The target was a DUF4314 domain-containing protein from Schlesneria.

Target sequence: MARKKASGGLEGKRIRVRDGVTSPEFADVSFGGWTGVVTEVTGKPPSLKLVIEWDGETLGKMPRDYVTRCESQQLFYQMACLNEADVELLG

Starting nanobody, numbered sequentially along the chain: QVQLQESGGGLVQPGGSLRLSCAASGTDDRLVAVGWYRQAPGKERELVASIISKDKINYAESVEGRFTISRDNVKNTLYLQMNSLKPEDTAMYYCRDYVDPSWGQGTQVTVSS

Predicted complex (target, then binder):
Amino acid sequence: MARKKASGGLEGKRIRVRDGVTSPEFADVSFGGWTGVVTEVTGKPPSLKLVIEWDGETLGKMPRDYVTRCESQQLFYQMACLNEADVELLG
Amino acid sequence: QVQLQESGGGLVQPGGSLRLSCAASGTDDRLVAVGWYRQAPGKERELVASIISKDKINYAESVEGRFTISRDNVKNTLYLQMNSLKPEDTAMYYCRDYVDPSWGQGTQVTVSS
Repeated sequence: MARKKASGGLEGKRIRVRDGVTSPEFADVSFGGWTGVVTEVTGKPPSLKLVIEWDGETLGKMPRDYVTRCESQQLFYQMACLNEADVELLG
Repeated sequence: QVQLQESGGGLVQPGGSLRLSCAASGTDDRLVAVGWYRQAPGKERELVASIISKDKINYAESVEGRFTISRDNVKNTLYLQMNSLKPEDTAMYYCRDYVDPSWGQGTQVTVSS
């Protein structure tokens, strides 16, 4: 279903991860300040969950250890899933 | 907490087909970022296919062209259609929800003549 003006119209929006937020997969890895684009949304208000694809800036600064850990577990370092409350819109 | 239940595995001859299903319970949230993995005896669990978003579907090289991942938003179920099965596809198959990370107990696929 296409949504043009719904309150959950977060798909396609740029976000920055709030300070203090860590990877759901690896609690010792900070996502604070990382930026990306929301590609898909699930859940219900006020508990929306976001699929985020990291942008080139974030991929360029991404800790090598995080990338290696993701690859060793067959996970995708290019994306993450976070709660709506963990991010802020950039525009 | 989401709970995942795989089904549809079994014994099949080479060249045969199976369709695996993965049903989610413990949540009414729609499955969005999901994947199928497999683990053969003595080997590490490996990615078979994934849907990262509605436009991003990935397959392992060894299964591309033979397997198709899909999801049914009405039934909230993830599927893996497996065609042209080979003995090398023998493994326990697991689904994974990337939004609320969890594993099921798996469903066994055995391809044997």

The structures and binding effects below, however plausible, were all computed rather than measured.

The first mutant was D29N, in CDR1, where the binder's Asp29 lay against target Gly43 and formed a salt bridge with Lys49. Our calculations indicated that D29N was roughly neutral toward complex formation, so the starting design remained the current lead. Asn29 gave up the salt bridge and rested on target Thr42, while the neighboring Asp28 settled against target Lys44. The new packing may have offset the lost charge pair.

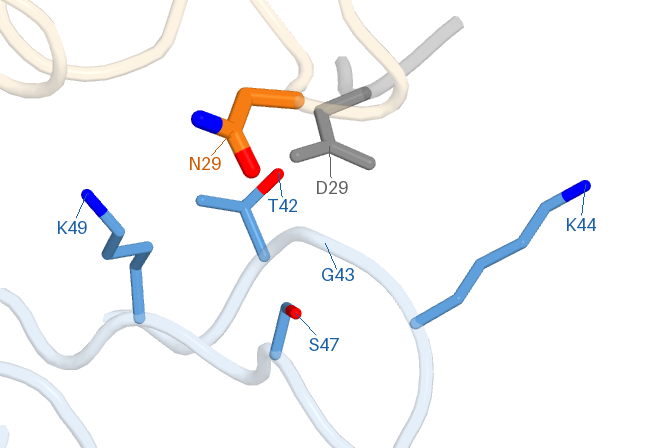
D29N near target Thr42, Gly43, Lys44, Ser47 and Lys49, with the old side chain in gray, the new one in orange and target residues in blue. Throughout, dashed lines are the polar contacts of just the one model drawn; a bond that most other predictions lack is treated as absent in the text.

Next came V32P/D55S. The binder's Val32, in CDR1, sat against target Glu40 and Thr42, while Asp55, in CDR2, had no consistent partner. The pair appeared to impair predicted binding and was dropped. No reliable pose emerged, so there were no new contacts to read. Proline removes a backbone NH and restricts the chain, which could have distorted CDR1, but a contribution from D55S could not be excluded.

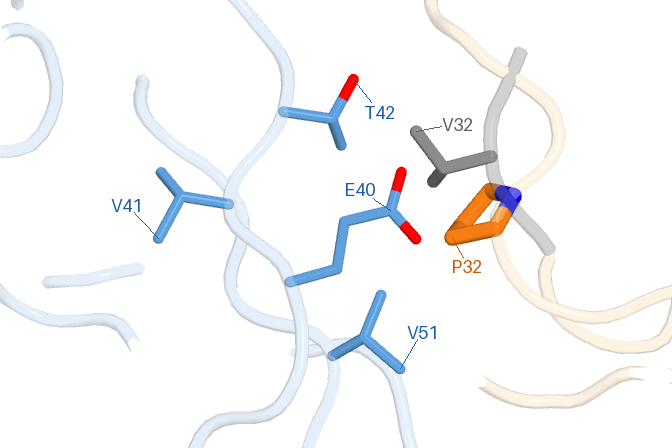
V32P with target Glu40, Val41, Thr42 and Val51.

R30D/A33W changed two CDR1 residues. Arg30 had a salt bridge with target Glu40, a hydrogen bond to the Val41 backbone, and another from its own backbone to Thr42. Ala33 only grazed target Val51, Met79 and Cys81. Once R30D/A33W was introduced, the modelled interaction strengthened greatly, and this mutant became the current lead.

Trp33 spread across target Val51, Phe76, Met79, Ala80 and Cys81, while Asp30 kept the backbone bond to Thr42 and paired with target Lys5. Binder Lys54 came to rest on Glu40, and the salt bridges from binder Asp29 to Lys49 and binder Arg71 to Glu40 disappeared. A large indole covering a hydrophobic patch that alanine could hardly reach was an attractive explanation, though neither replacement was tested alone.

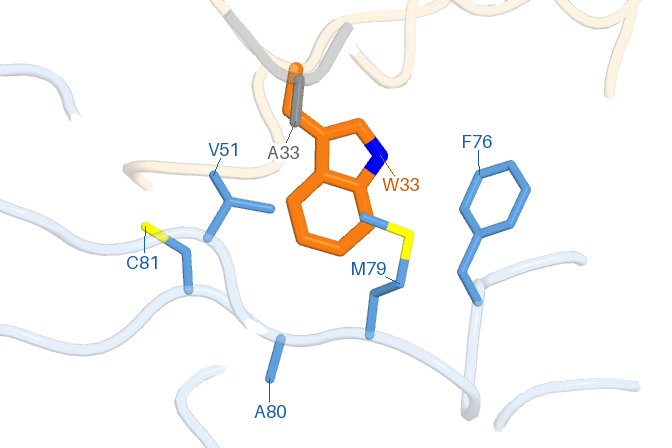
A33W with target Val51, Phe76, Met79, Ala80 and Cys81.

D29N/P101I was built on that design. Asp29 now only leaned on target Gly43, and Pro101, in CDR3, lay against target Glu25. Checked in silico, the pair looked like a binder upgrade, and it took over as the current lead.

Asn29 packed on Thr42 and hydrogen-bonded to the Gly43 backbone, Ile101 reached target Pro24 as well as Glu25, and binder Asp28 again settled on Lys44. CDR3 gave up some contacts: Arg96 with target Leu75, Val99 with Thr42, and the Asp100 salt bridge with Lys49. With its own salt bridge already gone, position 29 probably had little to lose by becoming an amide, and isoleucine offered more nonpolar surface than proline. Since D29N alone had been neutral in a different background, the credit could not be divided.

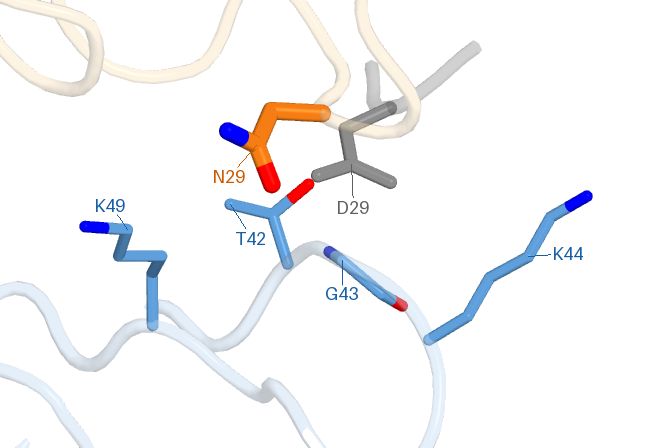
D29N with target Thr42, Gly43, Lys44 and Lys49.

D30W replaced the CDR1 aspartate, whose steady contact in the current lead was its backbone hydrogen bond to target Thr42. In this model, D30W appeared to leave the binder far worse at binding, and it was discarded. Trp30 only brushed Thr42. Binder Ser53 picked up contacts with target Glu40 and Val51, but Trp33 lost Phe76, and framework Tyr37 lost both its packing and its hydrogen bond with target Gln74. Such distant losses suggested that the bulky ring had shifted how the whole nanobody sat.

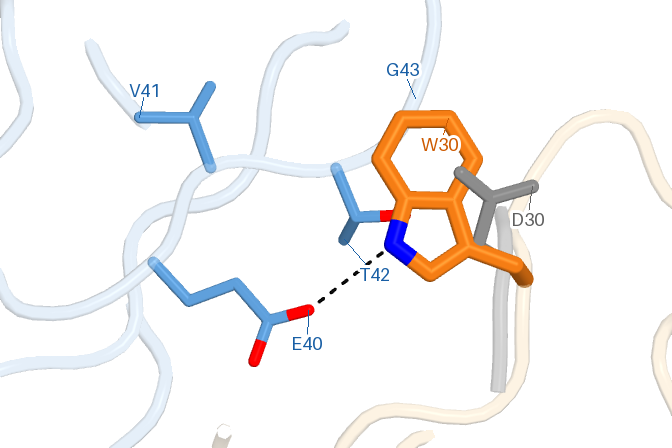
D30W with target Glu40, Val41, Thr42 and Gly43.

In S53Q/V99M, the CDR2 residue being replaced, Ser53, hydrogen-bonded to target Thr39, and the CDR3 residue, Val99, nestled against target Lys49 and Cys81. Our calculations indicated that the combination strongly disfavored complex formation, and the current lead stayed. The complex could not be placed with confidence. Both new side chains were longer than the old ones, so crowding was possible at either site.

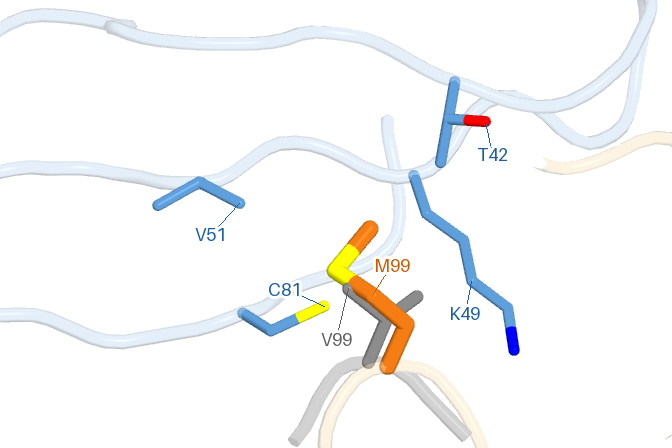
V99M with target Thr42, Lys49, Val51 and Cys81.

N29F/W33A went back to CDR1, where Asn29 contacted target Thr42 and the Gly43 backbone, and Trp33 covered the patch formed by Val51, Phe76 and Met79 through Cys81. These replacements appeared to impair predicted binding severely and were not kept. Phe29 still touched Thr42 but could not make the hydrogen bond, and Ala33 made only glancing contact with Val51, Met79 and Cys81. Binder Arg71 regained its salt bridge with Glu40, while binder Lys54 ended up near the like charge of target Lys4. The result fitted the idea that Trp33 was an anchor, although N29F may have shared the blame.

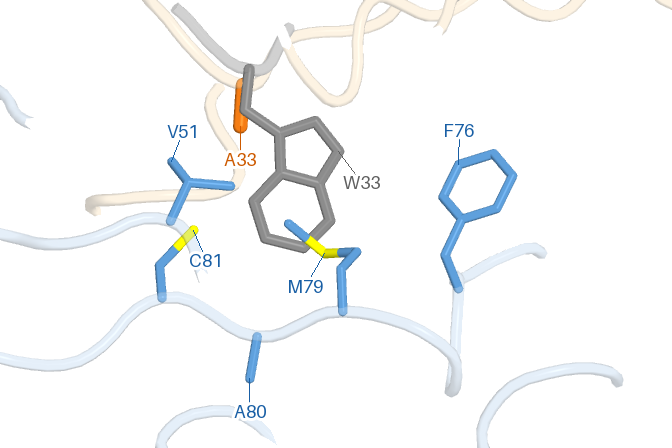
W33A with target Val51, Phe76, Met79, Ala80 and Cys81.

D28G/S53G put glycine into both CDR1 and CDR2. Asp28 had packed and formed a salt bridge with target Lys44, and Ser53 had its hydrogen bond to target Thr39. With both glycines in place, the computed interaction weakened sharply, leaving the current lead unchanged. Gly28 had no stable partner, and Gly53 scarcely reached Glu40. Binder Asp100 recovered its salt bridge with Lys49, but Asn29 lost its bond to Gly43 and Ser50 came off target Phe76. Removing polar contacts while making both loops more flexible probably accounted for the drop.

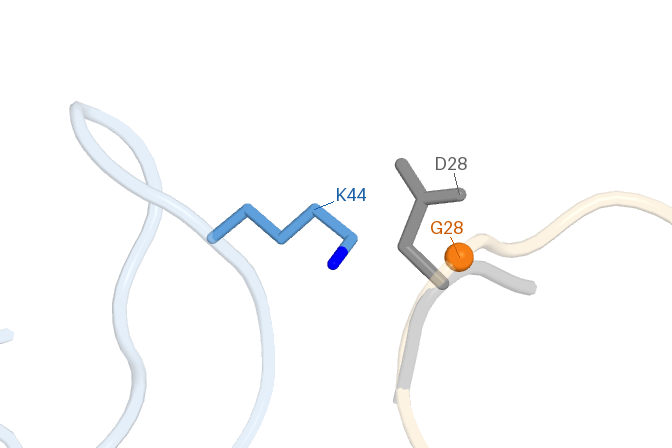
D28G with target Lys44.

K54N was a single replacement in CDR2, where Lys54 formed a salt bridge with target Glu11. Checked in silico, it looked like a major downgrade and was set aside. Asn54 made only faint contact with Glu40, and nothing replaced the bridge. The site apparently needed lysine's reach, its positive charge or both, which a short neutral amide could not supply.

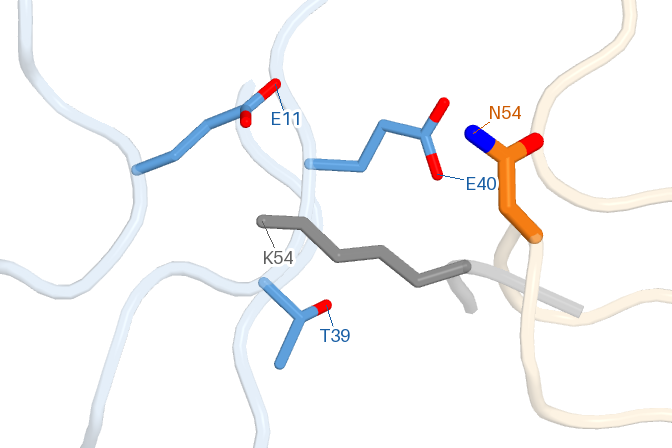
K54N with target Glu11, Thr39 and Glu40.

V32P/V99I altered two of the binder's valines: Val32 in CDR1, against target Glu40 and Thr42, and Val99 in CDR3, against Lys49 and Cys81. In this model, the pair left the binder much poorer at binding, so it was not carried forward. As with the earlier Pro32 mutant, no trustworthy pose was found. That made proline a suspect, without clearing Ile99.

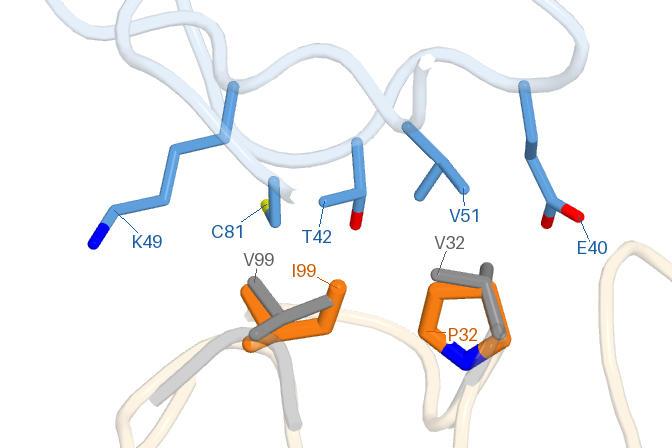
V32P/V99I with target Glu40, Thr42, Lys49, Val51 and Cys81.

S50F/K54E changed the CDR2 serine that touched target Phe76 and the lysine that paired with target Glu11. Our calculations indicated that it heavily disfavored complex formation, and it was rejected. Phe50 still met Phe76, but binder Leu47 and Tyr98 both lost that ring, and Leu47 also lost its backbone bond to Gln74. Glu54 found no lasting partner, though Ser53 gained a hydrogen bond to Glu40. The phenyl group may have crowded its neighbors off Phe76, while the charge reversal removed the same salt bridge as K54N.

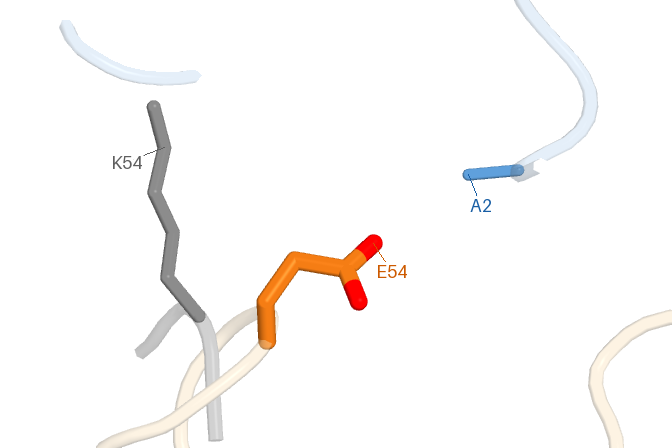
K54E with target Ala2, showing the previous binder laid onto the new pose.

N29L/D30K replaced adjacent CDR1 residues. Asn29 had packed on target Thr42 and bonded to the Gly43 backbone, and Asp30 had bonded to Thr42 through its own backbone. The pair appeared to impair predicted binding badly, and the current lead held. The pose was too uncertain to interpret. Leucine could not have kept a side-chain hydrogen bond, and lysine brought positive charge toward a region bearing target Lys44 and Lys49, so either might have hurt.

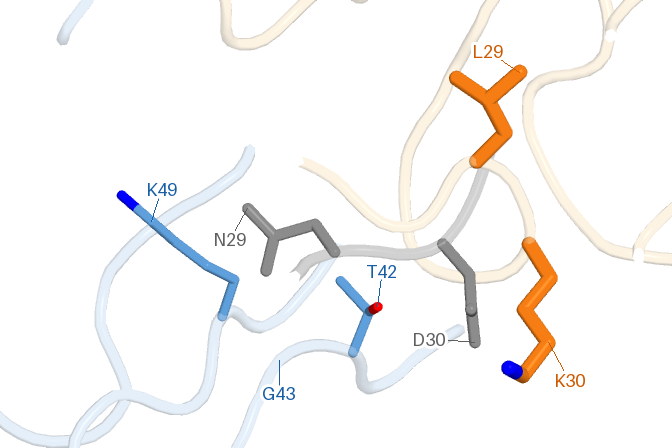
N29L/D30K laid onto the earlier design's pose, with target Thr42, Gly43 and Lys49.

V99I was then tried alone, adding one carbon to the CDR3 side chain that rested on target Lys49 and Cys81. Once it was introduced, the modelled interaction became far weaker, and valine was retained. Ile99 touched the same residues, while binder Trp33 slipped off Val51 and Tyr37 no longer packed on Gln74. Those modest shifts did not fully explain so large a loss. A tight space with no room beyond valine would fit this result and the other mutants at position 99.

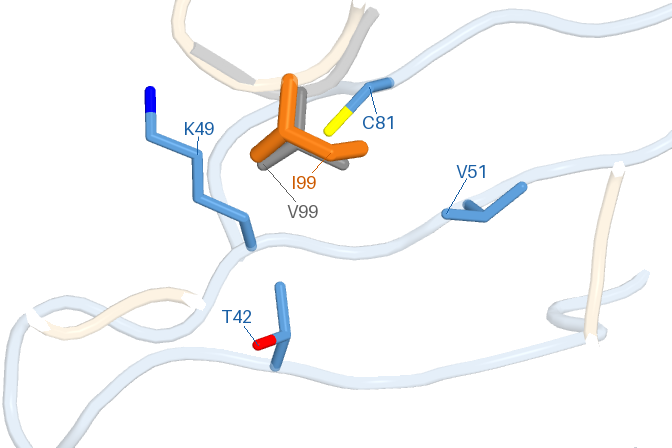
V99I with target Thr42, Lys49, Val51 and Cys81.

R96N/V99M stayed within CDR3, replacing Arg96, which formed a salt bridge with target Glu25, and Val99, with its Lys49 and Cys81 contacts. Checked in silico, it looked like a steep downgrade and went no further. There was no dependable pose to inspect. Asparagine could not have maintained the charge pair, but position 99 had also been enlarged again, so the value of Arg96 itself remained uncertain.

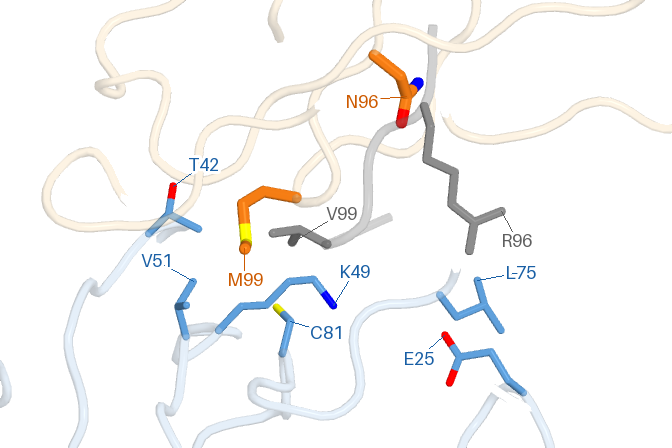
R96N/V99M with target Glu25, Thr42, Lys49, Val51, Leu75 and Cys81.

D28F/D30R replaced two CDR1 aspartates, Asp28 paired with target Lys44 and Asp30 backbone-bonded to Thr42. In this model, the binder came out far worse at binding, and both aspartates stayed. Phe28 had no steady contact. Arg30 recovered its original salt bridge with Glu40 but not the bond to Thr42, and binder Asn29, Trp33 and Tyr37 lost their packing on Thr42, Val51 and Gln74, respectively. The restored bridge evidently did not compensate, and stripping negative charge from a loop near target lysines may have been costly.

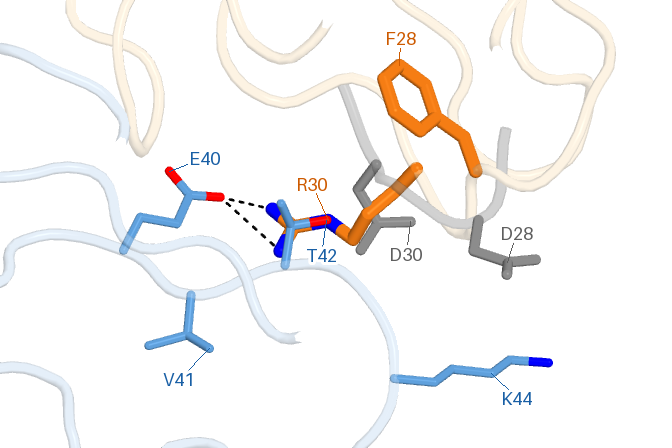
D28F/D30R with target Glu40, Val41, Thr42 and Lys44.

S50A removed the hydroxyl from the CDR2 serine lying against target Phe76. Our calculations indicated that S50A favored complex formation, and it became the current lead. Ala50 kept the Phe76 contact, and binder Ile101 let go of Glu25. No new contact explained the gain, but a small nonpolar group plausibly suited the aromatic ring better than a hydroxyl did, without the bulk of the phenylalanine tried earlier.

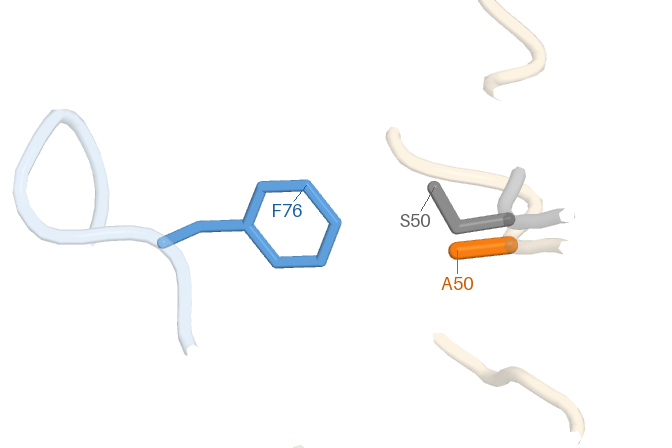
S50A with target Phe76.

The best design overall therefore carried D29N/R30D/A33W/S50A/P101I. It was predicted to bind far better than the starting nanobody, with a confidently modelled interface.

Final sequence: QVQLQESGGGLVQPGGSLRLSCAASGTDNDLVWVGWYRQAPGKERELVAAIISKDKINYAESVEGRFTISRDNVKNTLYLQMNSLKPEDTAMYYCRDYVDISWGQGTQVTVSS

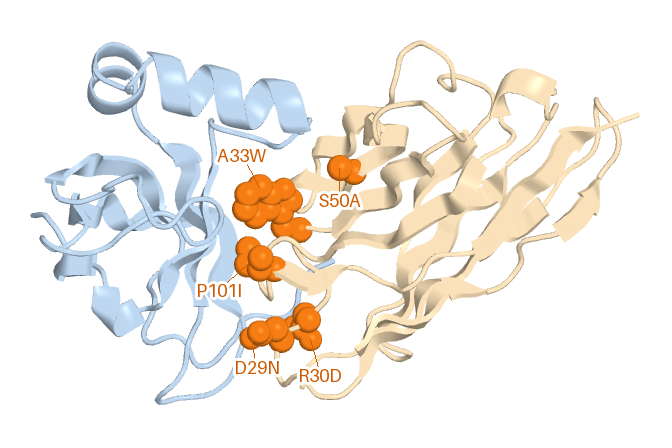
The final complex, with the target in pale blue, the binder in pale orange and the side chains that differ from the start as orange spheres.

For this target, the predictions favored a closely fitted hydrophobic core around target Phe76 and Met79 through Cys81. On the binder, that meant a large aromatic at 33, a small nonpolar residue at 50 and valine at 99, supported by Leu47, Ile52 and Tyr98. Framework Tyr37 and Leu47 held target Gln74, and Ile101 added nonpolar contact with Pro24.

Around that core, the predictions favored short acidic or polar residues in CDR1, namely Asp28, Asn29 and Asp30, along target Thr42 through Lys44, with Val32 also on Thr42. Long basic side chains suited the target's glutamates, with Lys54 on Glu11 and, less firmly established, Arg96 on Glu25. The clearest things to avoid, each tested alone, were tryptophan at 30, asparagine in place of Lys54 and even slight enlargement of Val99. Proline at 32, phenylalanine at 50, replacements of Ser53 and hydrophobic or glycine replacements at 28 or 29 also fared poorly in the calculations, but were only seen alongside other changes.